Fitting a Minibinder to a MaoC-like Domain-Containing Protein

The surface covered on the target, a MaoC-like domain-containing protein, consisted largely of loops bearing proline, phenylalanine and isoleucine, together with polar and charged residues from nearby helices and a strand. The binder was a helical protein of 89 residues. All structures and effects on binding described here were computed with a model, not measured.

Target sequence: MTDITLANVKDFVGQSLGASDWVDVDQLRINQFAECTGDRQWIHIDIERARKESPFGGTIAHGYLSLSLVAALAMKLGLAPKDASAVINYGLDKVRFITPVKAGERVRLQLALIGIEPKENGQFLIKSKATLEIENNQSPALVAESLALIIP

Starting binder sequence: SNSDEGLTPEEREAENAAIFARLVKRILARAKKDGIKLPEDMAIEALAKVFKILLGHGYYAPDLEKNFDFTYEAAIQAFKNELAAQKNQ

Backbone model:
């Protein structure tokens, strides 16, 4: 795939950037996210209780942990134009959490560019459709519309 | 309309209740097909636990209905957990 640059980014609108590598969402990662955010609800970190009481047979990742992976994986897929001076996570238009990610499952990002919106001072937004897939599951972990601000 | 953004809180609650009722019926039908003896009151209780956890974490009831295989498995696991807890009491 040709690298995205400031000169060619418009040509990628309507195109898939492909899929990322699989990422393990293991209990260590979930525990680290719980510590970082303070969200220590039992369904995420209490392995013994989750084994006995969880309708998912164990612990699950935070929905926000799954969402937090999107930005880094999008960068690995080449979302940022190579010659931009900066890329800022501007926000999200829509996010839907569809399927919880169980501890030990793998996820990957499918990304497609869906639009470009001009901003002031030569800056612009890249709007993308993000689908975080769960390995061996027909339903994704989440679907989102993400906005990246490009500073030339 | 057809989006969650068009529903009042009261309309969202009513739609969720309708989804819940439809799911109970589907769970019971599939449990019978799968040879699982699942009483209706326990199916209601199991699904209520699934809904409480997932809706409390921002999941969306129409998606739980659409993803029936996942939701069914979760309800059956919740039922099995409850049976195990009762035997330990």
């Amino acid at each position: 795939m040709t690298d995205i640059t400031l000169a060619n980014v418009k040509d990628f609108v309507g195109q898939s950037l492909g899929a990322s590598d699989w990422v393990d969402v293991d209990q260590l990662r979930i525990n680290q996210f719980a510590e970082c955010t303070g969200d220590r609800q039992w369904i995420h970190i209490d392995i013994e209780r989750a084994r006995k009481e969880s309708p998912f047979g164990g612990t699950i990742a935070h929905g926000y942990l799954s969402l937090s992976l999107v930005a880094a994986l999008a960068m690995k897929l080449g979302l940022a134009p190579k010659d931009a001076s900066a890329v800022i996570n501007y926000g999200l238009d829509k996010v839907r959490f569809i399927t919880p990610v169980k501890a030990g499952e793998r996820v990957r990002l499918q990304l497609a560019l869906i639009g470009i919106e001009p901003k002031e001072n030569g800056q612009f937004l890249i709007k993308s459709k993000a689908t975080l897939e769960i390995e061996n599951n027909q339903s994704p972990a989440l679907v989102a519309e993400s906005l990246a601000l490009i500073i030339p | 309309s057809n989006s969650d953004e068009g529903l009042t809180p009261e309309e969202r609650e009513a739609e969720n209740a309708a989804i819940f009722a439809r799911l109970v019926k589907r769970i019971l039908a599939r449990a019978k097909k799968d040879g699982i003896k699942l009483p209706e009151d326990m199916a209601i209780e199991a699904l209520a636990k699934v809904f409480k956890i997932l809706l409390g974490h921002g999941y969306y009831a129409p998606d739980l209905e659409k993803n029936f295989d996942f939701t069914y498995e979760a309800a059956i696991q919740a039922f099995k957990n409850e049976l195990a807890a009762q035997k330990n009491q």

Each step changed the working design, meaning the best binder found up to that point. The first, Asn81Glu in the binder's fourth helix, was predicted to weaken binding greatly. The asparagine had hydrogen-bonded to the backbone of target Lys52, Glu53 and Ser54, whereas the variant could not be placed reliably. Glutamate lacks the amide's hydrogen-bond donor, which may explain the loss.

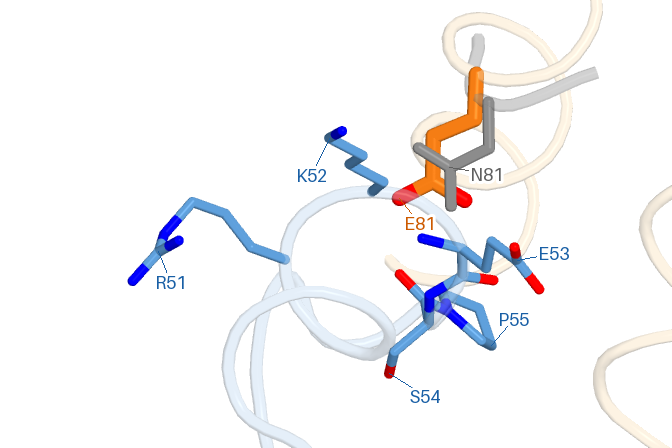
Asn81Glu near target Lys52, Glu53 and Ser54, with the old side chain gray, the new one orange and target residues blue. Throughout, dashed lines are the polar contacts of just the one model drawn; the text counts only contacts that most of the models share.

The second step combined Asp63His and Leu64Val in the third helix with Gln77Tyr in the fourth, and predicted binding fell sharply. Binder Asp63 had formed a salt bridge with target Arg96 and touched target Ile98, Gln77 had rested on target Pro55, and Leu64 had no steady partner. No dependable pose emerged, and no single change could be blamed.

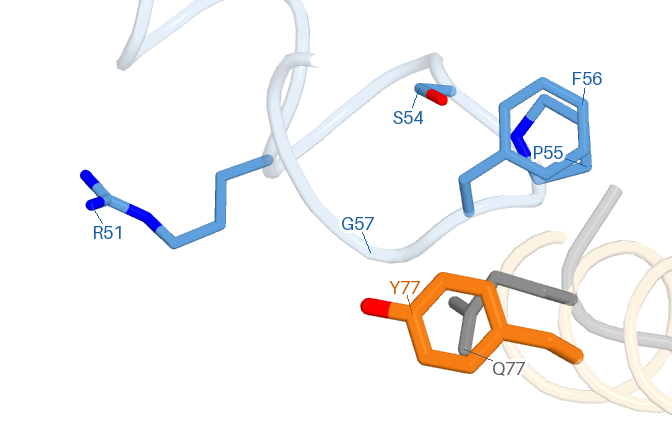
Gln77Tyr beside target Ser54, Pro55 and Phe56.

Asn81Trp came next and was predicted to weaken binding severely. The arrangement of the complex again became uncertain. A bulky indole, like the carboxylate before it, probably could not reproduce the small amide's bonds to the target backbone. The starting sequence remained the working design.

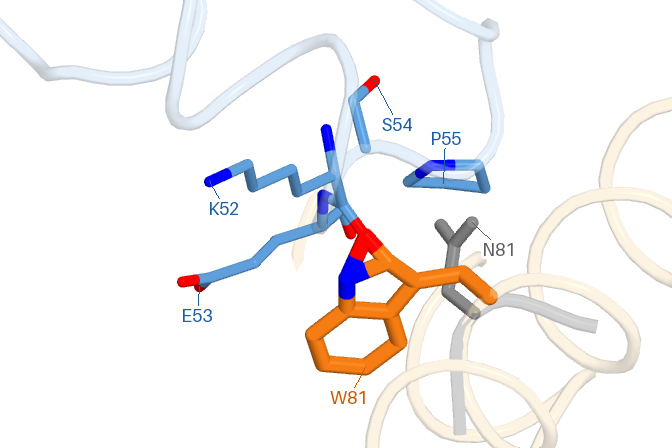
Asn81Trp near target Lys52, Glu53 and Ser54.

His57Leu, in the second helix, was predicted to strengthen binding and was carried forward. Histidine had hydrogen-bonded to target His44, while leucine only grazed target Gln41, Ile43, His44 and Ile60. These contacts did not account for the gain.

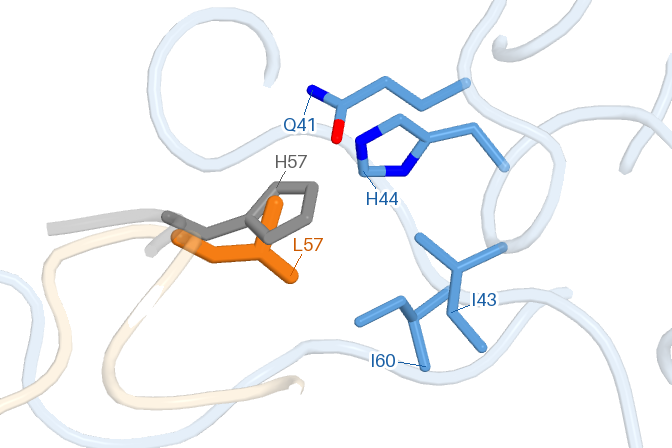
His57Leu among target Gln41, Ile43, His44 and Ile60.

The fifth step made Thr8Asp, Glu11Asp and Leu57Asn together; predicted binding improved, and all three entered the working design. Binder positions 8, in a loop, and 11, in the first helix, had no lasting target contact before or after. Asn57 replaced leucine's glancing touches with hydrogen bonds to target Gln41 and His44, although binder Leu54 lost contact with target Pro100, and binder Ala74 with target Pro55. The polar pairing was a plausible source of the gain but was not tested alone.

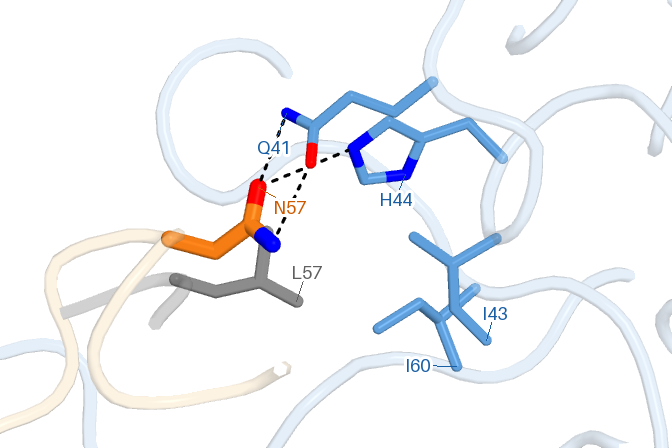
Leu57Asn with target Gln41, Ile43, His44 and Ile60.

Tyr60Arg, in a binder loop, left predicted binding about the same and was not kept. Tyrosine had lain against target Arg96, and arginine put a like charge near it. Binder Leu54 regained target Pro100, perhaps offsetting some repulsion.

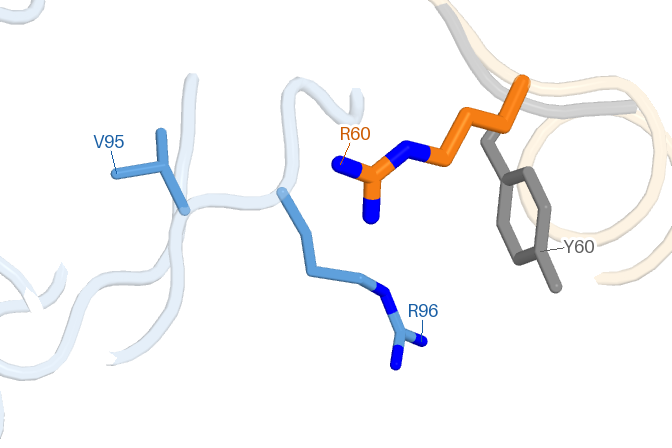
Tyr60Arg beside target Val95 and Arg96.

Glu5Lys made no appreciable difference to predicted binding and was set aside. Neither side chain in this loop near the binder's amino terminus held on to the target, which probably explains why reversing the charge mattered so little.

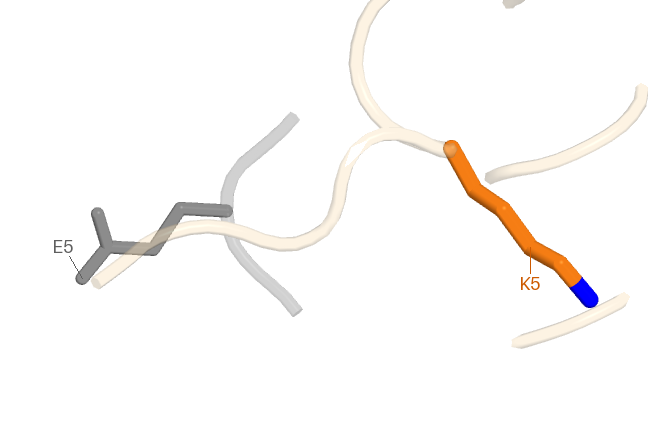
Glu5Lys, with the old binder laid onto the new pose and no target residue near enough to draw.

With Ala14Glu, in the first helix, predicted binding was essentially unchanged. Neither residue made steady contact with the target, and the working design retained alanine.

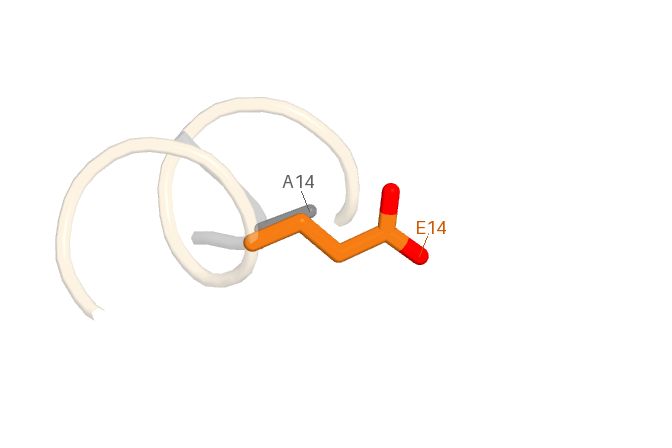
Ala14Glu, with no target residue close enough to show.

The ninth step, Leu54Tyr in the second helix, was predicted to weaken binding greatly. Leucine had packed against target Phe56; tyrosine instead touched target Pro100 and hydrogen-bonded to the backbone of target Ile98. Some packing appeared elsewhere, but binder Asn57, Asn67 and Asn81 lost hydrogen bonds to target Gln41, Thr99 and the Glu53 backbone, respectively. The larger ring seemed to win its own bond by disturbing the wider interface.

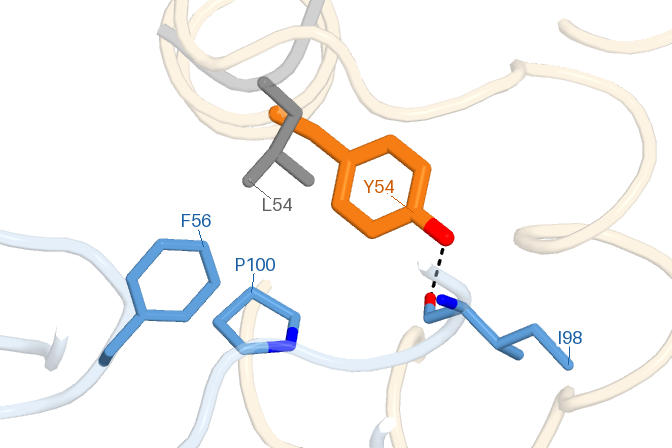
Leu54Tyr among target Phe56, Ile98 and Pro100.

Glu5His, Tyr59Arg and Asp63Glu together brought a large drop in predicted binding. The variant had no trustworthy pose. Binder Tyr59, in a loop, had lain along target Phe97, Ile98, Thr99 and Pro100, while Asp63 had touched target Ile98 and Glu5 had no steady partner. Exchanging an aromatic ring for a charge on this mostly nonpolar stretch was a likely cost, though the step did not isolate it.

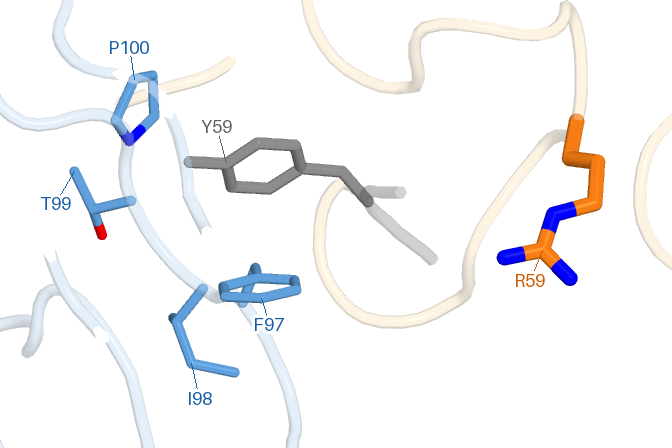
Tyr59Arg by target Phe97 to Pro100, with the variant laid onto the earlier design's pose.

Ile53Ala, in the second helix, was predicted to make binding much weaker. Isoleucine had reached target Trp42, Ile43, Pro55 and Phe56, of which alanine kept only Phe56. Binder Asn57 also lost its hydrogen bond to target His44. A methyl group apparently left this hydrophobic patch underfilled, and new packing elsewhere did not compensate.

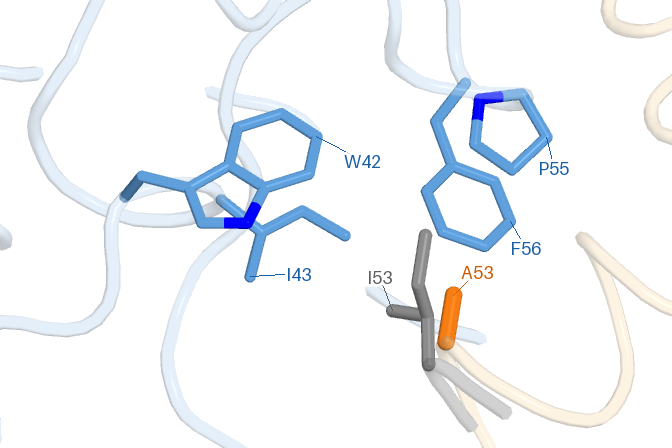
Ile53Ala facing target Trp42, Ile43, Pro55 and Phe56.

The twelfth step joined Glu15Phe, Tyr60Asp and Asp63Glu and was predicted to weaken binding. Binder position 15 stayed out of steady contact, Glu63 still touched target Ile98, and Asp60 exchanged tyrosine's packing on target Arg96 for a salt bridge. The contacts offered no clear cause, but a new charge pair was evidently no guarantee of improvement.

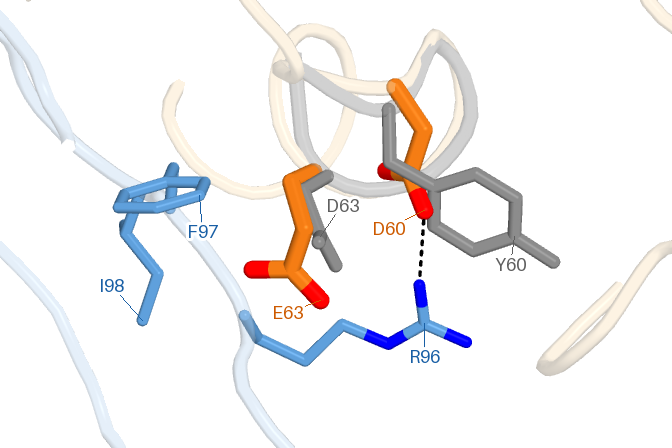
Asp63Glu and Tyr60Asp alongside target Arg96, Phe97 and Ile98.

Met42Leu in the second helix, paired with Ala78Ile in the fourth, lowered predicted binding. Binder position 42 had no regular partner in either form, and isoleucine met target Pro55 as alanine had. Binder Asn81 even gained a bond to the target Lys52 backbone, so the contacts left the decline unexplained. The working design was still that of the fifth step.

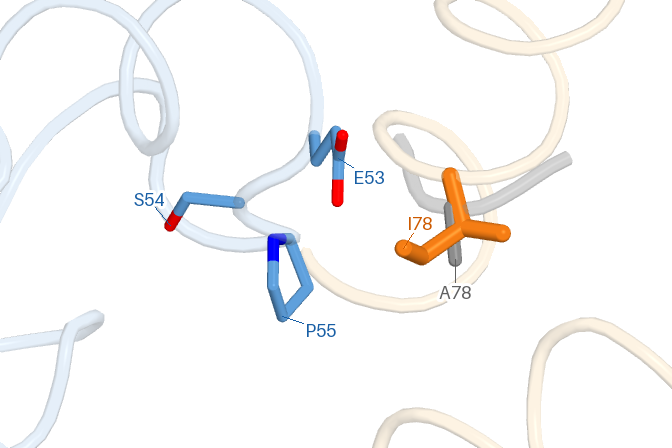
Ala78Ile near target Glu53, Ser54 and Pro55.

Asn57Glu and Pro62Glu were predicted to strengthen binding, and both were adopted. Binder Glu57 kept the hydrogen bonds to target Gln41 and His44 despite the like charge of target Asp39 nearby. Glu62, in the third helix, brushed target Arg96, whereas proline had made no steady contact. Binder Leu54 recovered target Pro100, while binder Ile53 lost target Trp42. The carboxylate at 57 may have been a better hydrogen-bond acceptor, or the one at 62 may have attracted the arginine; their contributions could not be separated.

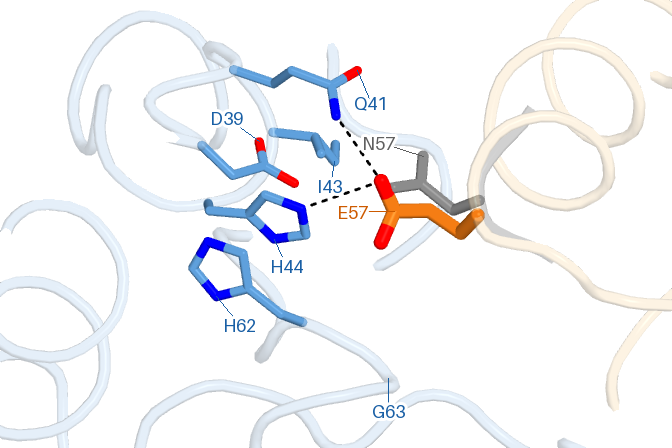
Asn57Glu among target Asp39, Gln41, Ile43 and His44.

Ile53Arg, Asp63Glu and Asn67Gln were together predicted to weaken binding drastically. No reliable complex was obtained. Binder Ile53 had packed against target Ile43, Pro55 and Phe56, Asp63 had paired with target Arg96, and the loop residue Asn67 had hydrogen-bonded to target Thr99, Ser139 and the Ile98 backbone. Putting a charge in the hydrophobic patch or lengthening either polar side chain could have spoiled the fit.

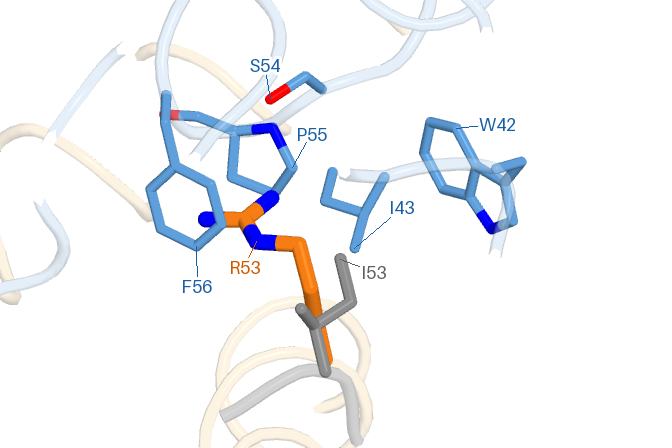
Ile53Arg near target Ile43, Pro55 and Phe56, with the variant laid onto the earlier design's pose.

Asn2Phe with Ile53Phe gave far weaker predicted binding. In the binder's opening loop, Phe2 found a new contact with target Lys94. Phe53 kept target Ile43 and Phe56 but lost Pro55, and binder Glu57 lost its bonds to target Gln41 and His44. The ring may have fitted less well than isoleucine and displaced its helical neighbour, although neither change was tried alone.

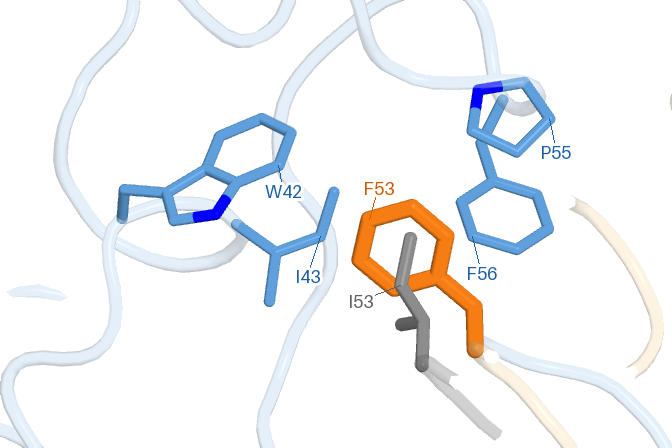
Ile53Phe facing target Trp42, Ile43, Pro55 and Phe56.

The best design overall came from the fourteenth step. It differed from the start by Thr8Asp, Glu11Asp, His57Glu and Pro62Glu, had a confidently modelled interface, and was predicted to bind far more strongly.

Final binder sequence: SNSDEGLDPEDREAENAAIFARLVKRILARAKKDGIKLPEDMAIEALAKVFKILLGEGYYAEDLEKNFDFTYEAAIQAFKNELAAQKNQ

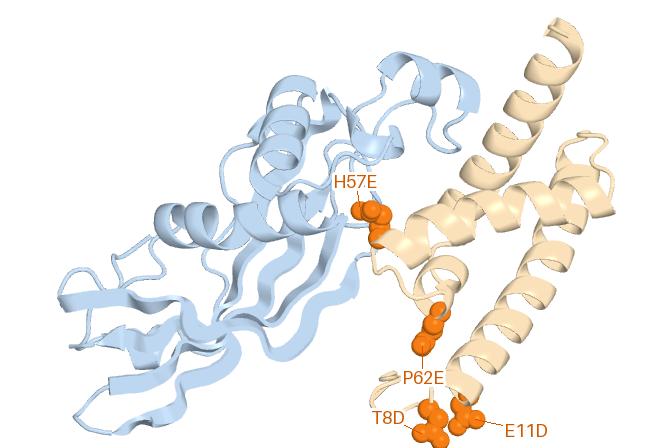
The final complex, with the target pale blue, the binder pale orange and side chains that differ from the start as orange spheres.

The predictions favored a binder with closely fitted nonpolar side chains over the target's loops. Binder Ile53 covered target Ile43, Pro55 and Phe56, binder Leu54 and Phe70 spanned target Phe56 and Pro100, and binder Tyr59 lay along target Phe97 to Pro100. Binder Val50, Ala74, Gln77 and Ala78 completed the packing around target Pro55 and Phe56.

Around this core, they favored retaining the small amides of binder Asn81, against the target backbone, and Asn67, beside target Thr99 and Ser139, along with binder Asp63 opposite target Arg96. At binder position 57, the best designs offered a hydrogen-bonding group to target Gln41 and His44, with glutamate accompanied by Glu62 faring best. Evidence for positions 59, 63 and 67 came only from combined changes. The clearest things to avoid in the binder were trimming Ile53 to alanine, enlarging Leu54 to tyrosine, and replacing Asn81 with an acidic or bulky residue, while single changes away from the interface offered no predicted benefit.